Tuning a minibinder against an antirestriction protein

We start with a minibinder of 91 residues that rests a helix and several strands against its target, an antirestriction protein from Gammaproteobacteria. Every structure and outcome here is a model's prediction, untested by experiment.

The target sequence is MITLAIRSPEELAELKGYSVQFESKIQTLNTDDCPITGIFKLFYEQNVFNVAKISDDYTGGQWKLDQGFWLLDSDQCFIVGNPNAMRNESLDAKSFSMFCSISALNILAWHYHNKGFSNLANLAIYGYHRACTQLEFENDVKVDVIRSLLD

The starting binder is MKSAKKYVLKVDKQLFNELVEAMKEFFEDFIPGIVVELENAVVFTYPAENPDDLNAIVLVYDPEKEAMYVITISGEGAEEELEKVLEEILS

The predicted pose of the binder on its target:
Amino acid sequence: MITLAIRSPEELAELKGYSVQFESKIQTLNTDDCPITGIFKLFYEQNVFNVAKISDDYTGGQWKLDQGFWLLDSDQCFIVGNPNAMRNESLDAKSFSMFCSISALNILAWHYHNKGFSNLANLAIYGYHRACTQLEFENDVKVDVIRSLLD
Amino acid sequence: MKSAKKYVLKVDKQLFNELVEAMKEFFEDFIPGIVVELENAVVFTYPAENPDDLNAIVLVYDPEKEAMYVITISGEGAEEELEKVLEEILS
């Protein structure tokens, strides 16, 4: 099925005004990484930002991918509700970032599993397990709190 | 300034379809743009900062080779490069 014909330059120009944010996303796709891995990084990043919004303290910022985690460059602490412990948690930016990253991978794994996208689900599951393993070696992160938040 | 990159990956049809659908979700939810579906290819176009330019990502599947081509196109002259790519796909 053909969804849409190629638009004229004039029609494309009506979409002008979109932010530098699009160009940053495209540069991510153009890295030396495998294109499948690079495309998955976009889906991963999108869900990290969505999870971050559960904290009222989160108003955006600069994120960098480091050793499989999207890490927020911030000196802030973030309040996150913990329904498993029935209390609020205060997380430094690194702890908050690692929680958001692991949660995003878990959400992606369920999302793709539920759609029957077995290959993408397996990539998300692999990322999730690798991230959880790495978390165990972190010395300056609230690991027990993160585990409690994840259930 | 023009940038075009081409990647070739060995994938089966199921993984290709999953990537196409996940990219369509990503464009629907996050990047305003235009999705054009062809017989063996999908084109994602979205605005460049200069309104006379465009950015494009083309996913092409070759079922005989069980391979996917990922072509990224950006910068000045991107529209002409996209036309070349589409002519090759449709031929």

Along the binder's first helix, Leu19, Ala22, Met23 and Phe26 lie against a hydrophobic stretch of the target that includes Ile36, Ile39, Leu42 and Phe43. Binder Glu18 hydrogen-bonds to the target backbone from Ser118 to Leu120, and binder Glu25 forms a salt bridge with target Lys115. From the binder's strands, Tyr7, Leu9 and Val70 gather around target Pro35. Each trial changes the best design so far, which we call the parent sequence.

The first trial changes methionine 23 to leucine and tyrosine 69 to valine. Binder Met23 touches target Ile39 and Phe43, while Tyr69, in the binder's fifth strand, has no steady contact. Carrying both changes, the binder is predicted to bind more strongly, and it becomes the parent sequence. The pose shifts, but leucine keeps the same partners and valine gains none. The less flexible leucine may suit this hydrophobic patch, though we cannot credit either change alone.

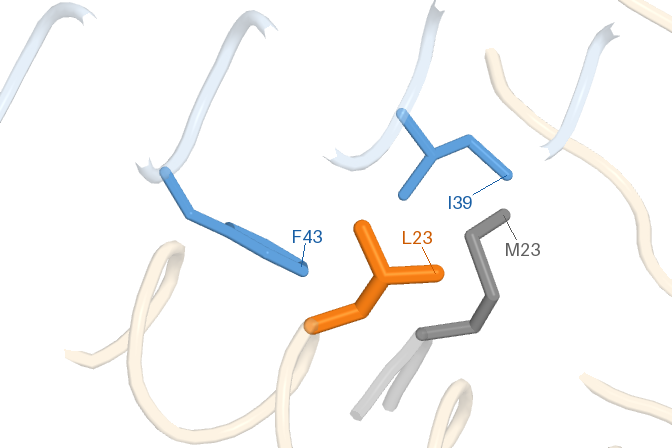
Methionine 23 to leucine beside target Ile39 and Phe43, with the old side chain gray, the new one orange and target residues blue. Dashes in these pictures mark polar contacts in a single prediction; some don't hold up in repeat predictions, and the text doesn't count them.

Next we take leucine 23 to valine, at that same contact with target Ile39 and Phe43. The variant's predicted affinity is far lower than that of the parent sequence, so leucine stays. Valine keeps Ile39 but loses Phe43, which suggests that it is too short to span the patch as methionine and leucine do.

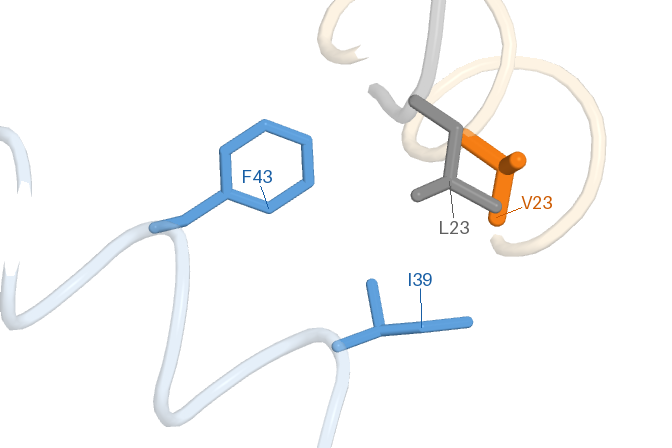
Leucine 23 to valine, with target Ile39 and Phe43.

Now consider lysine 10 to glutamate, at a first-strand position with no steady target contact. All told, this variant is predicted to bind more strongly, and we carry it forward. The pose shifts, yet glutamate finds no lasting partner either. Reversing the charge may matter at a distance, but the contacts do not explain the gain.

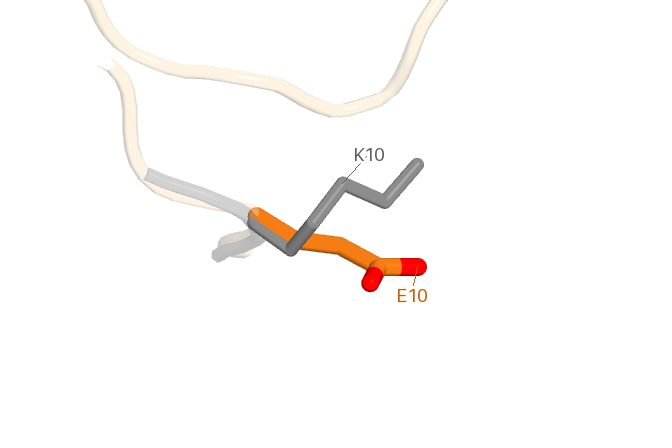
Lysine 10 to glutamate, with no target residue near enough to draw.

The next trial pairs glutamate 18 to aspartate with alanine 22 to isoleucine. The glutamate bonds to the target backbone at Ser118, Asn119 and Leu120, and the alanine sits against target Phe43 and Tyr112. The variant is expected to bind far less strongly, and we drop it. No reliable bound arrangement emerges. Aspartate may fall short of the backbone, or isoleucine may crowd a small space; this trial cannot separate the two.

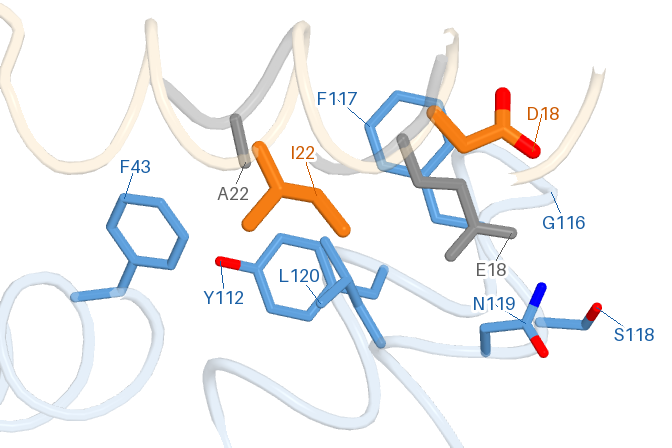
Glutamate 18 to aspartate and alanine 22 to isoleucine, overlaid on the earlier pose with target Phe43, Tyr112 and Gly116 through Leu120.

In the third strand we try tyrosine 46 to phenylalanine, removing the hydroxyl from a residue with no consistent target contact. With this change, the binder is predicted to bind about as well as the parent sequence, which we retain. The new ring meets target Phe22 and Ile26 in a shifted pose, so added contacts need not bring a predicted gain.

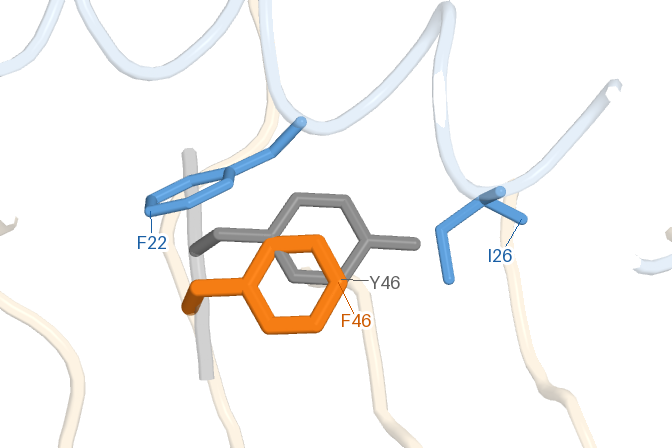
Tyrosine 46 to phenylalanine, with target Phe22 and Ile26.

Then come leucine 19 to valine and leucine 90 to isoleucine. Binder Leu19 touches target Ile36, while Leu90, in the binder's second helix, has no steady partner. The computed affinity is much lower, and both leucines stay. Valine contacts target Ile39 instead, isoleucine only grazes target Ile2, and binder Met68 also loses Ile36. Poorer packing around Ile36 is a plausible cause, although neither change is tested alone.

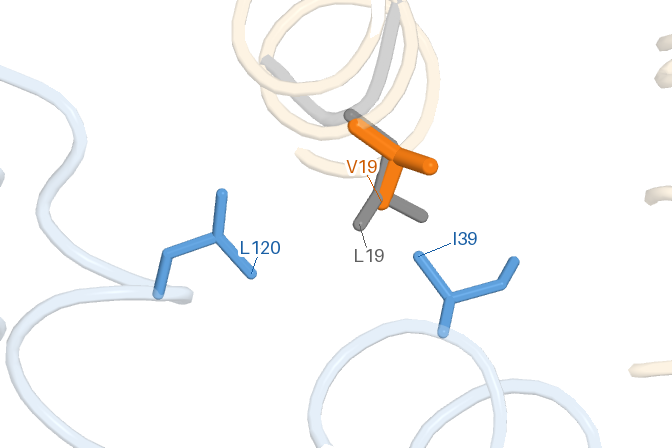
Leucine 19 to valine, with target Ile39 and Leu120.

We turn to tyrosine 7 to serine, in the first strand, where the ring rests on target Pro35. Overall, the variant is expected to bind more weakly, so it is set aside. Serine still touches Pro35 as the pose shifts. In this setting it perhaps gives up the ring's broad surface and gains nothing in return.

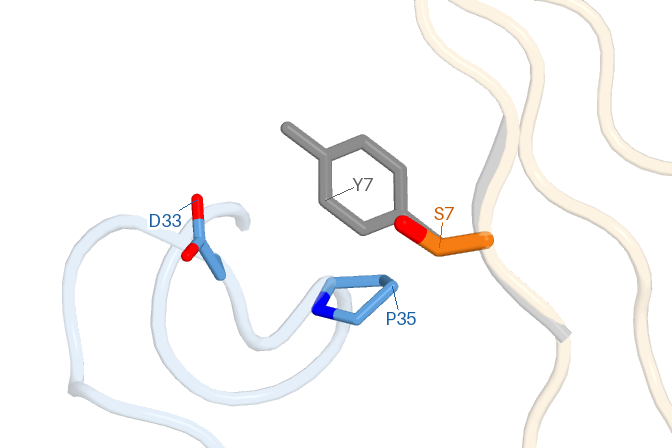
Tyrosine 7 to serine, with target Asp33 and Pro35.

Valine 70 to tyrosine changes another neighbor of target Pro35, this one in the fifth strand. The variant is predicted to bind less strongly, and valine stays. Tyrosine reaches both Pro35 and Ile39 on the target, but the binder adopts a different pose, suggesting that the larger ring does not fit the earlier arrangement.

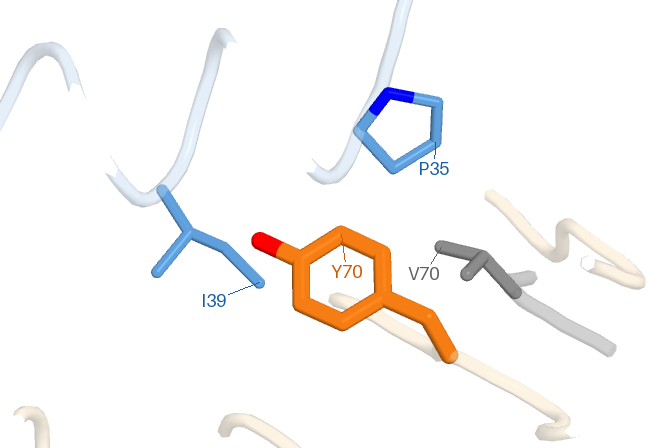
Valine 70 to tyrosine, with target Pro35 and Ile39.

Back on the first helix, we change phenylalanine 26 to leucine. The ring lies against target Leu42, Phe43 and Gln46. Carrying leucine, the design is predicted to be a far weaker binder than the parent sequence, and we discard it. Leucine loses Gln46, and binder Ala22 and Leu23 both lose target Phe43. The aromatic ring may therefore help seat this whole stretch of helix.

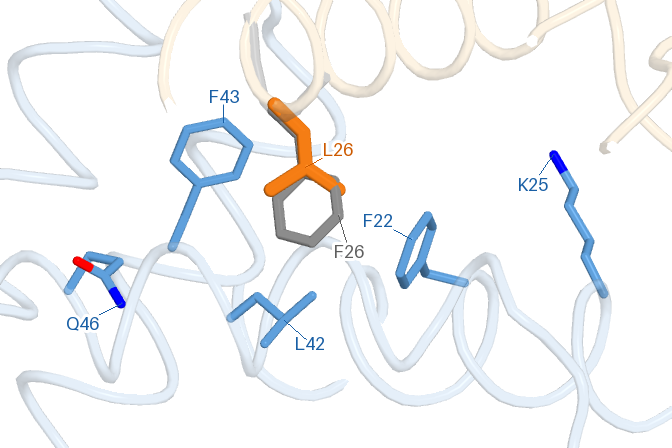
Phenylalanine 26 to leucine, with target Phe22, Lys25, Leu42, Phe43 and Gln46.

Now tyrosine 46 to phenylalanine comes together with methionine 68 to phenylalanine. The tyrosine has no steady contact, and the methionine, in the fifth strand, touches target Ile36. The modelled affinity is higher, and both changes enter the parent sequence. Binder Phe46 meets target Leu42, while binder Phe68 has no lasting partner. Elsewhere, binder Leu15, Phe30 and Ile57 pick up target Ile36, Gln46 and Ile39, respectively. Since Phe46 alone makes little difference, Phe68 or the combination presumably helps the binder settle differently.

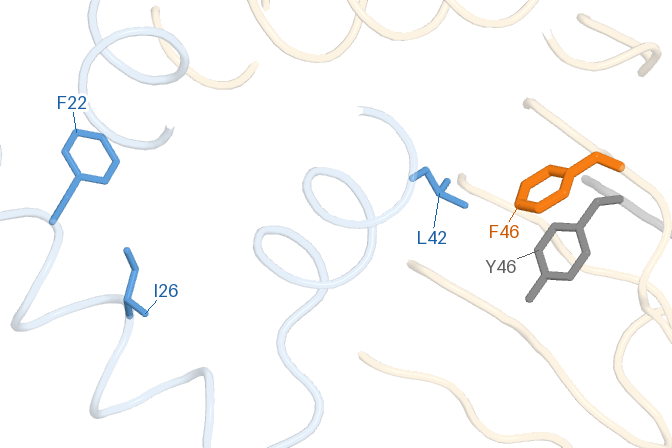
Tyrosine 46 to phenylalanine, with target Phe22, Ile26 and Leu42.

Next are tyrosine 7 to threonine and alanine 22 to aspartate. The tyrosine now hydrogen-bonds to target Asp33 as well as touching Pro35, and the alanine contacts target Phe43. All told, the variant is predicted to bind far more weakly, and neither change is kept. It has no dependable pose. Burying a charge against Phe43 would be costly, though threonine may contribute too.

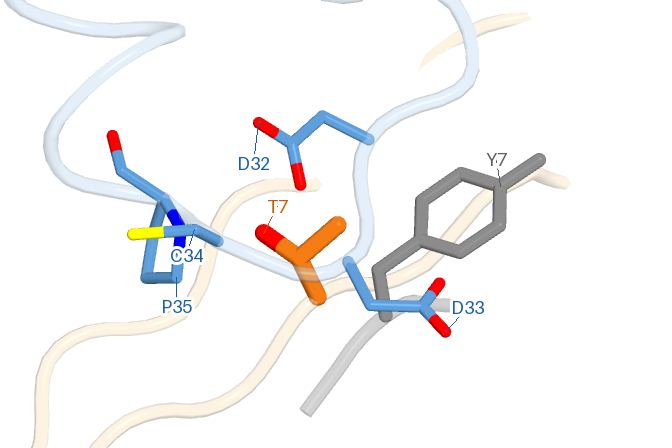
Tyrosine 7 to threonine, with target Asp32, Asp33, Cys34 and Pro35.

Another pairing is tyrosine 7 to arginine with isoleucine 57 to tyrosine. Binder Tyr7 contacts target Asp33 and Pro35, and the isoleucine, in the fourth strand, touches target Ile39. This variant is expected to bind about as strongly, so the parent sequence stands. Arginine retains those neighbors and bonds to the backbone of target Asp32, while the new tyrosine keeps Ile39. It looks like an even exchange.

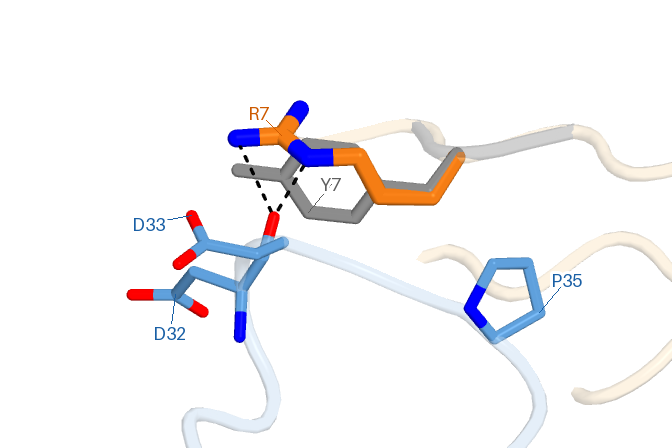
Tyrosine 7 to arginine, with target Asp32, Asp33 and Pro35.

We then see isoleucine 57 to tyrosine alone, at its contact with target Ile39. Carrying this change, the binder has much the same predicted strength as the parent sequence, and isoleucine stays. The ring adds target Leu42 without evident benefit. This position seems to tolerate extra bulk, and by inference the arginine in the previous trial is roughly neutral too.

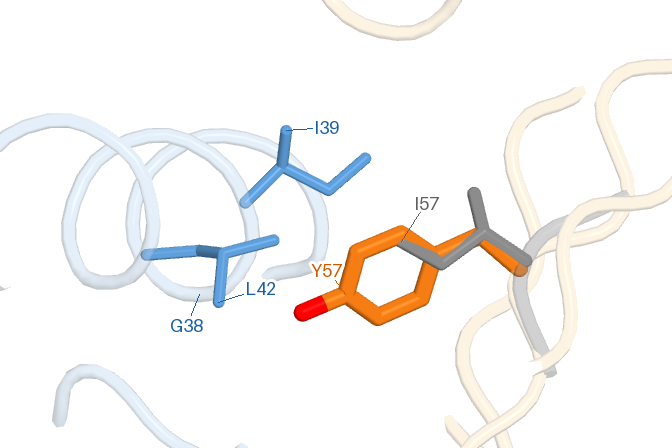
Isoleucine 57 to tyrosine, with target Gly38, Ile39 and Leu42.

The following trial combines tyrosine 7 to asparagine with glutamate 18 to threonine. The tyrosine engages target Asp33 and Pro35, and the glutamate engages target Phe117 through Leu120. Predicted affinity is far lower, and we keep the parent sequence. The variant cannot be placed with confidence. Threonine, like aspartate, may lack the reach for glutamate's backbone hydrogen bonds, but again a second change clouds the reading.

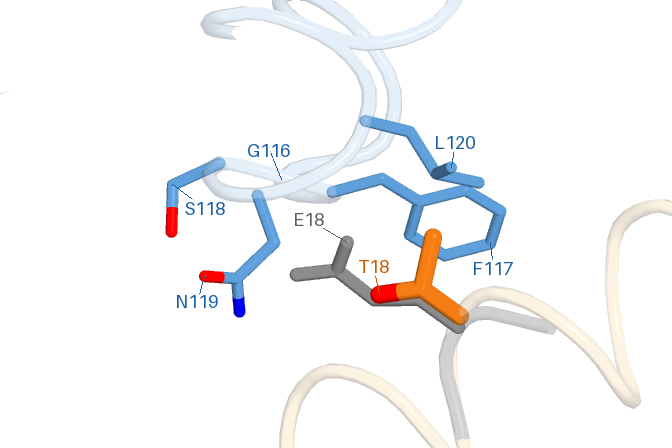
Glutamate 18 to threonine, overlaid on the earlier pose with target Gly116 through Leu120.

Tyrosine 7 to serine now returns, in a parent sequence whose tyrosine bonds to target Asp33 and touches Pro35. On balance, the variant is predicted to bind more strongly, and we adopt it. Serine keeps Pro35 and hydrogen-bonds to the backbone of Asp33. Binder Ser74 gains a hydrogen bond to target Thr31, and binder Ile57 and Leu86 reach target Leu29 and Leu12. Only binder Phe46 and Phe68 distinguish this from the earlier serine trial, so they may permit a pose in which the small hydroxyl becomes useful.

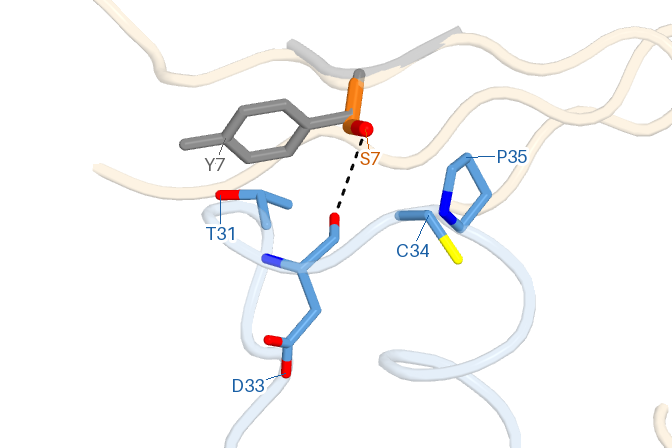
Tyrosine 7 to serine, with target Thr31, Asp33, Cys34 and Pro35.

In the fourth strand we change asparagine 55 to leucine, where the asparagine touches target Leu29. The variant is expected to bind less strongly, so asparagine stays. Leucine might seem a natural partner for Leu29, yet it makes no steady contact. Binder Phe46 also loses Leu29, and binder Ser7 loses its hydrogen bond, suggesting that the change disturbs how the strands sit.

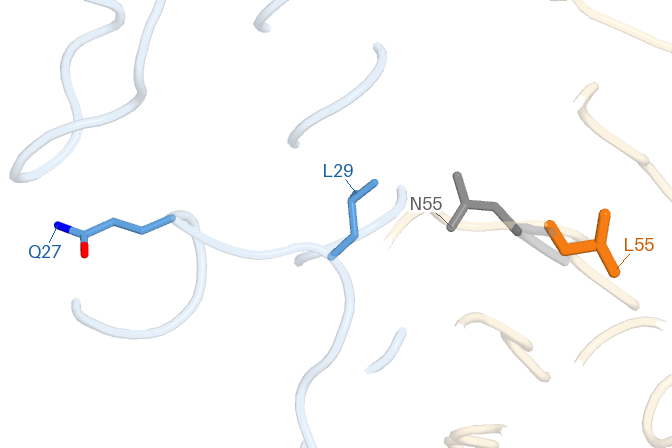
Asparagine 55 to leucine, with target Gln27 and Leu29.

Leucine 15 to lysine changes a first-helix residue lying against target Ile36 and Asn119. With lysine there, the binder is predicted to bind much more weakly, and we leave the change behind. No trustworthy pose remains to inspect. A likely reason is that a charged side chain fits poorly where leucine covers hydrophobic Ile36.

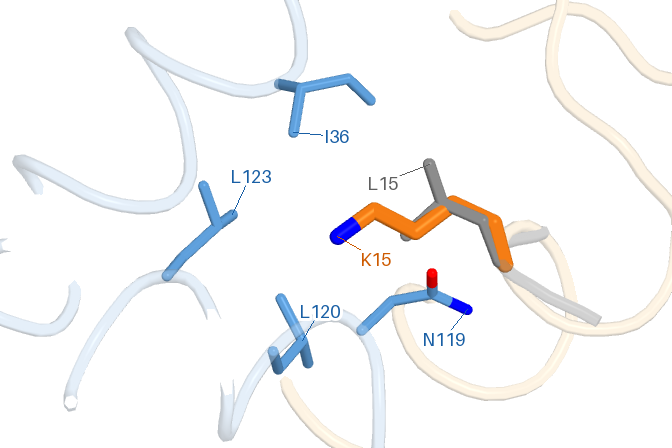
Leucine 15 to lysine, overlaid on the earlier pose with target Ile36, Asn119, Leu120 and Leu123.

Now take leucine 9 to aspartate with threonine 72 to tyrosine. The first-strand leucine touches target Pro35 and Ile36, and the fifth-strand threonine touches target Leu29, Pro35 and Ile39. The expected affinity is lower, and the parent sequence stands. Aspartate has no steady partner, tyrosine moves to target Ile26 and Asn30, and the salt bridge from binder Lys5 to target Asp32 disappears. Either change could loosen the packing around Pro35, and contacts gained elsewhere apparently do not compensate.

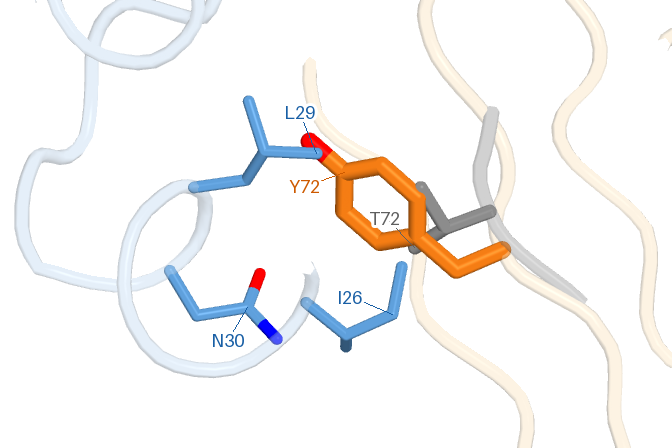
Threonine 72 to tyrosine, with target Ile26, Leu29 and Asn30.

The best design overall thus carries Ser7, Glu10, Leu23, Phe46, Phe68 and Val69. It is predicted to bind far more strongly than the starting design, with a confidently modelled interface.

Its sequence is MKSAKKSVLEVDKQLFNELVEALKEFFEDFIPGIVVELENAVVFTFPAENPDDLNAIVLVYDPEKEAFVVITISGEGAEEELEKVLEEILS

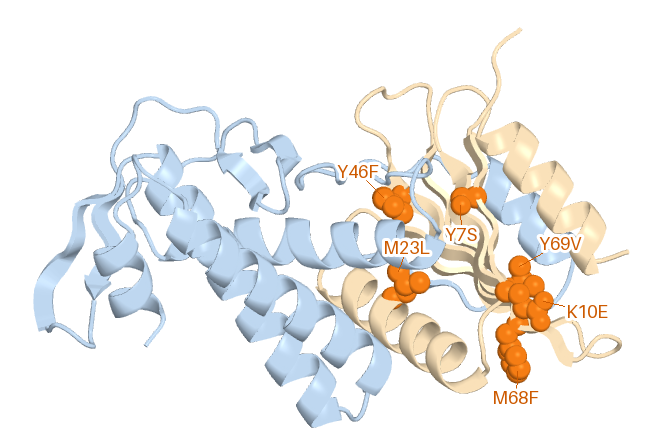
The final complex, with the target pale blue, the binder pale orange and side chains that differ from the start as orange spheres.

So what does this target want? The predictions favor a binder helix with a hydrophobic face: Leu15 against target Ile36, leucine retained at 19, and small Ala22, longer Leu23 and aromatic Phe26 around target Phe43. They also favor keeping binder Glu18, which reaches the target backbone at Ser118 through Leu120, although the evidence for positions 18, 19 and 22 comes only from paired changes.

On the binder's strands, they favor Leu9, Val70 and Thr72 around target Pro35, Asn55 beside target Leu29, and Ser7 once Phe46 and Phe68 are present. Position 57 accepts isoleucine or tyrosine. The final model also pairs the binder's second strand with the backbone of target Ile2, Leu4 and Ile6, a feature no trial probes. The predictions argue against shortening the helix's contact residues, putting charges on its hydrophobic face, or adding bulky rings at the fifth-strand positions facing target Pro35.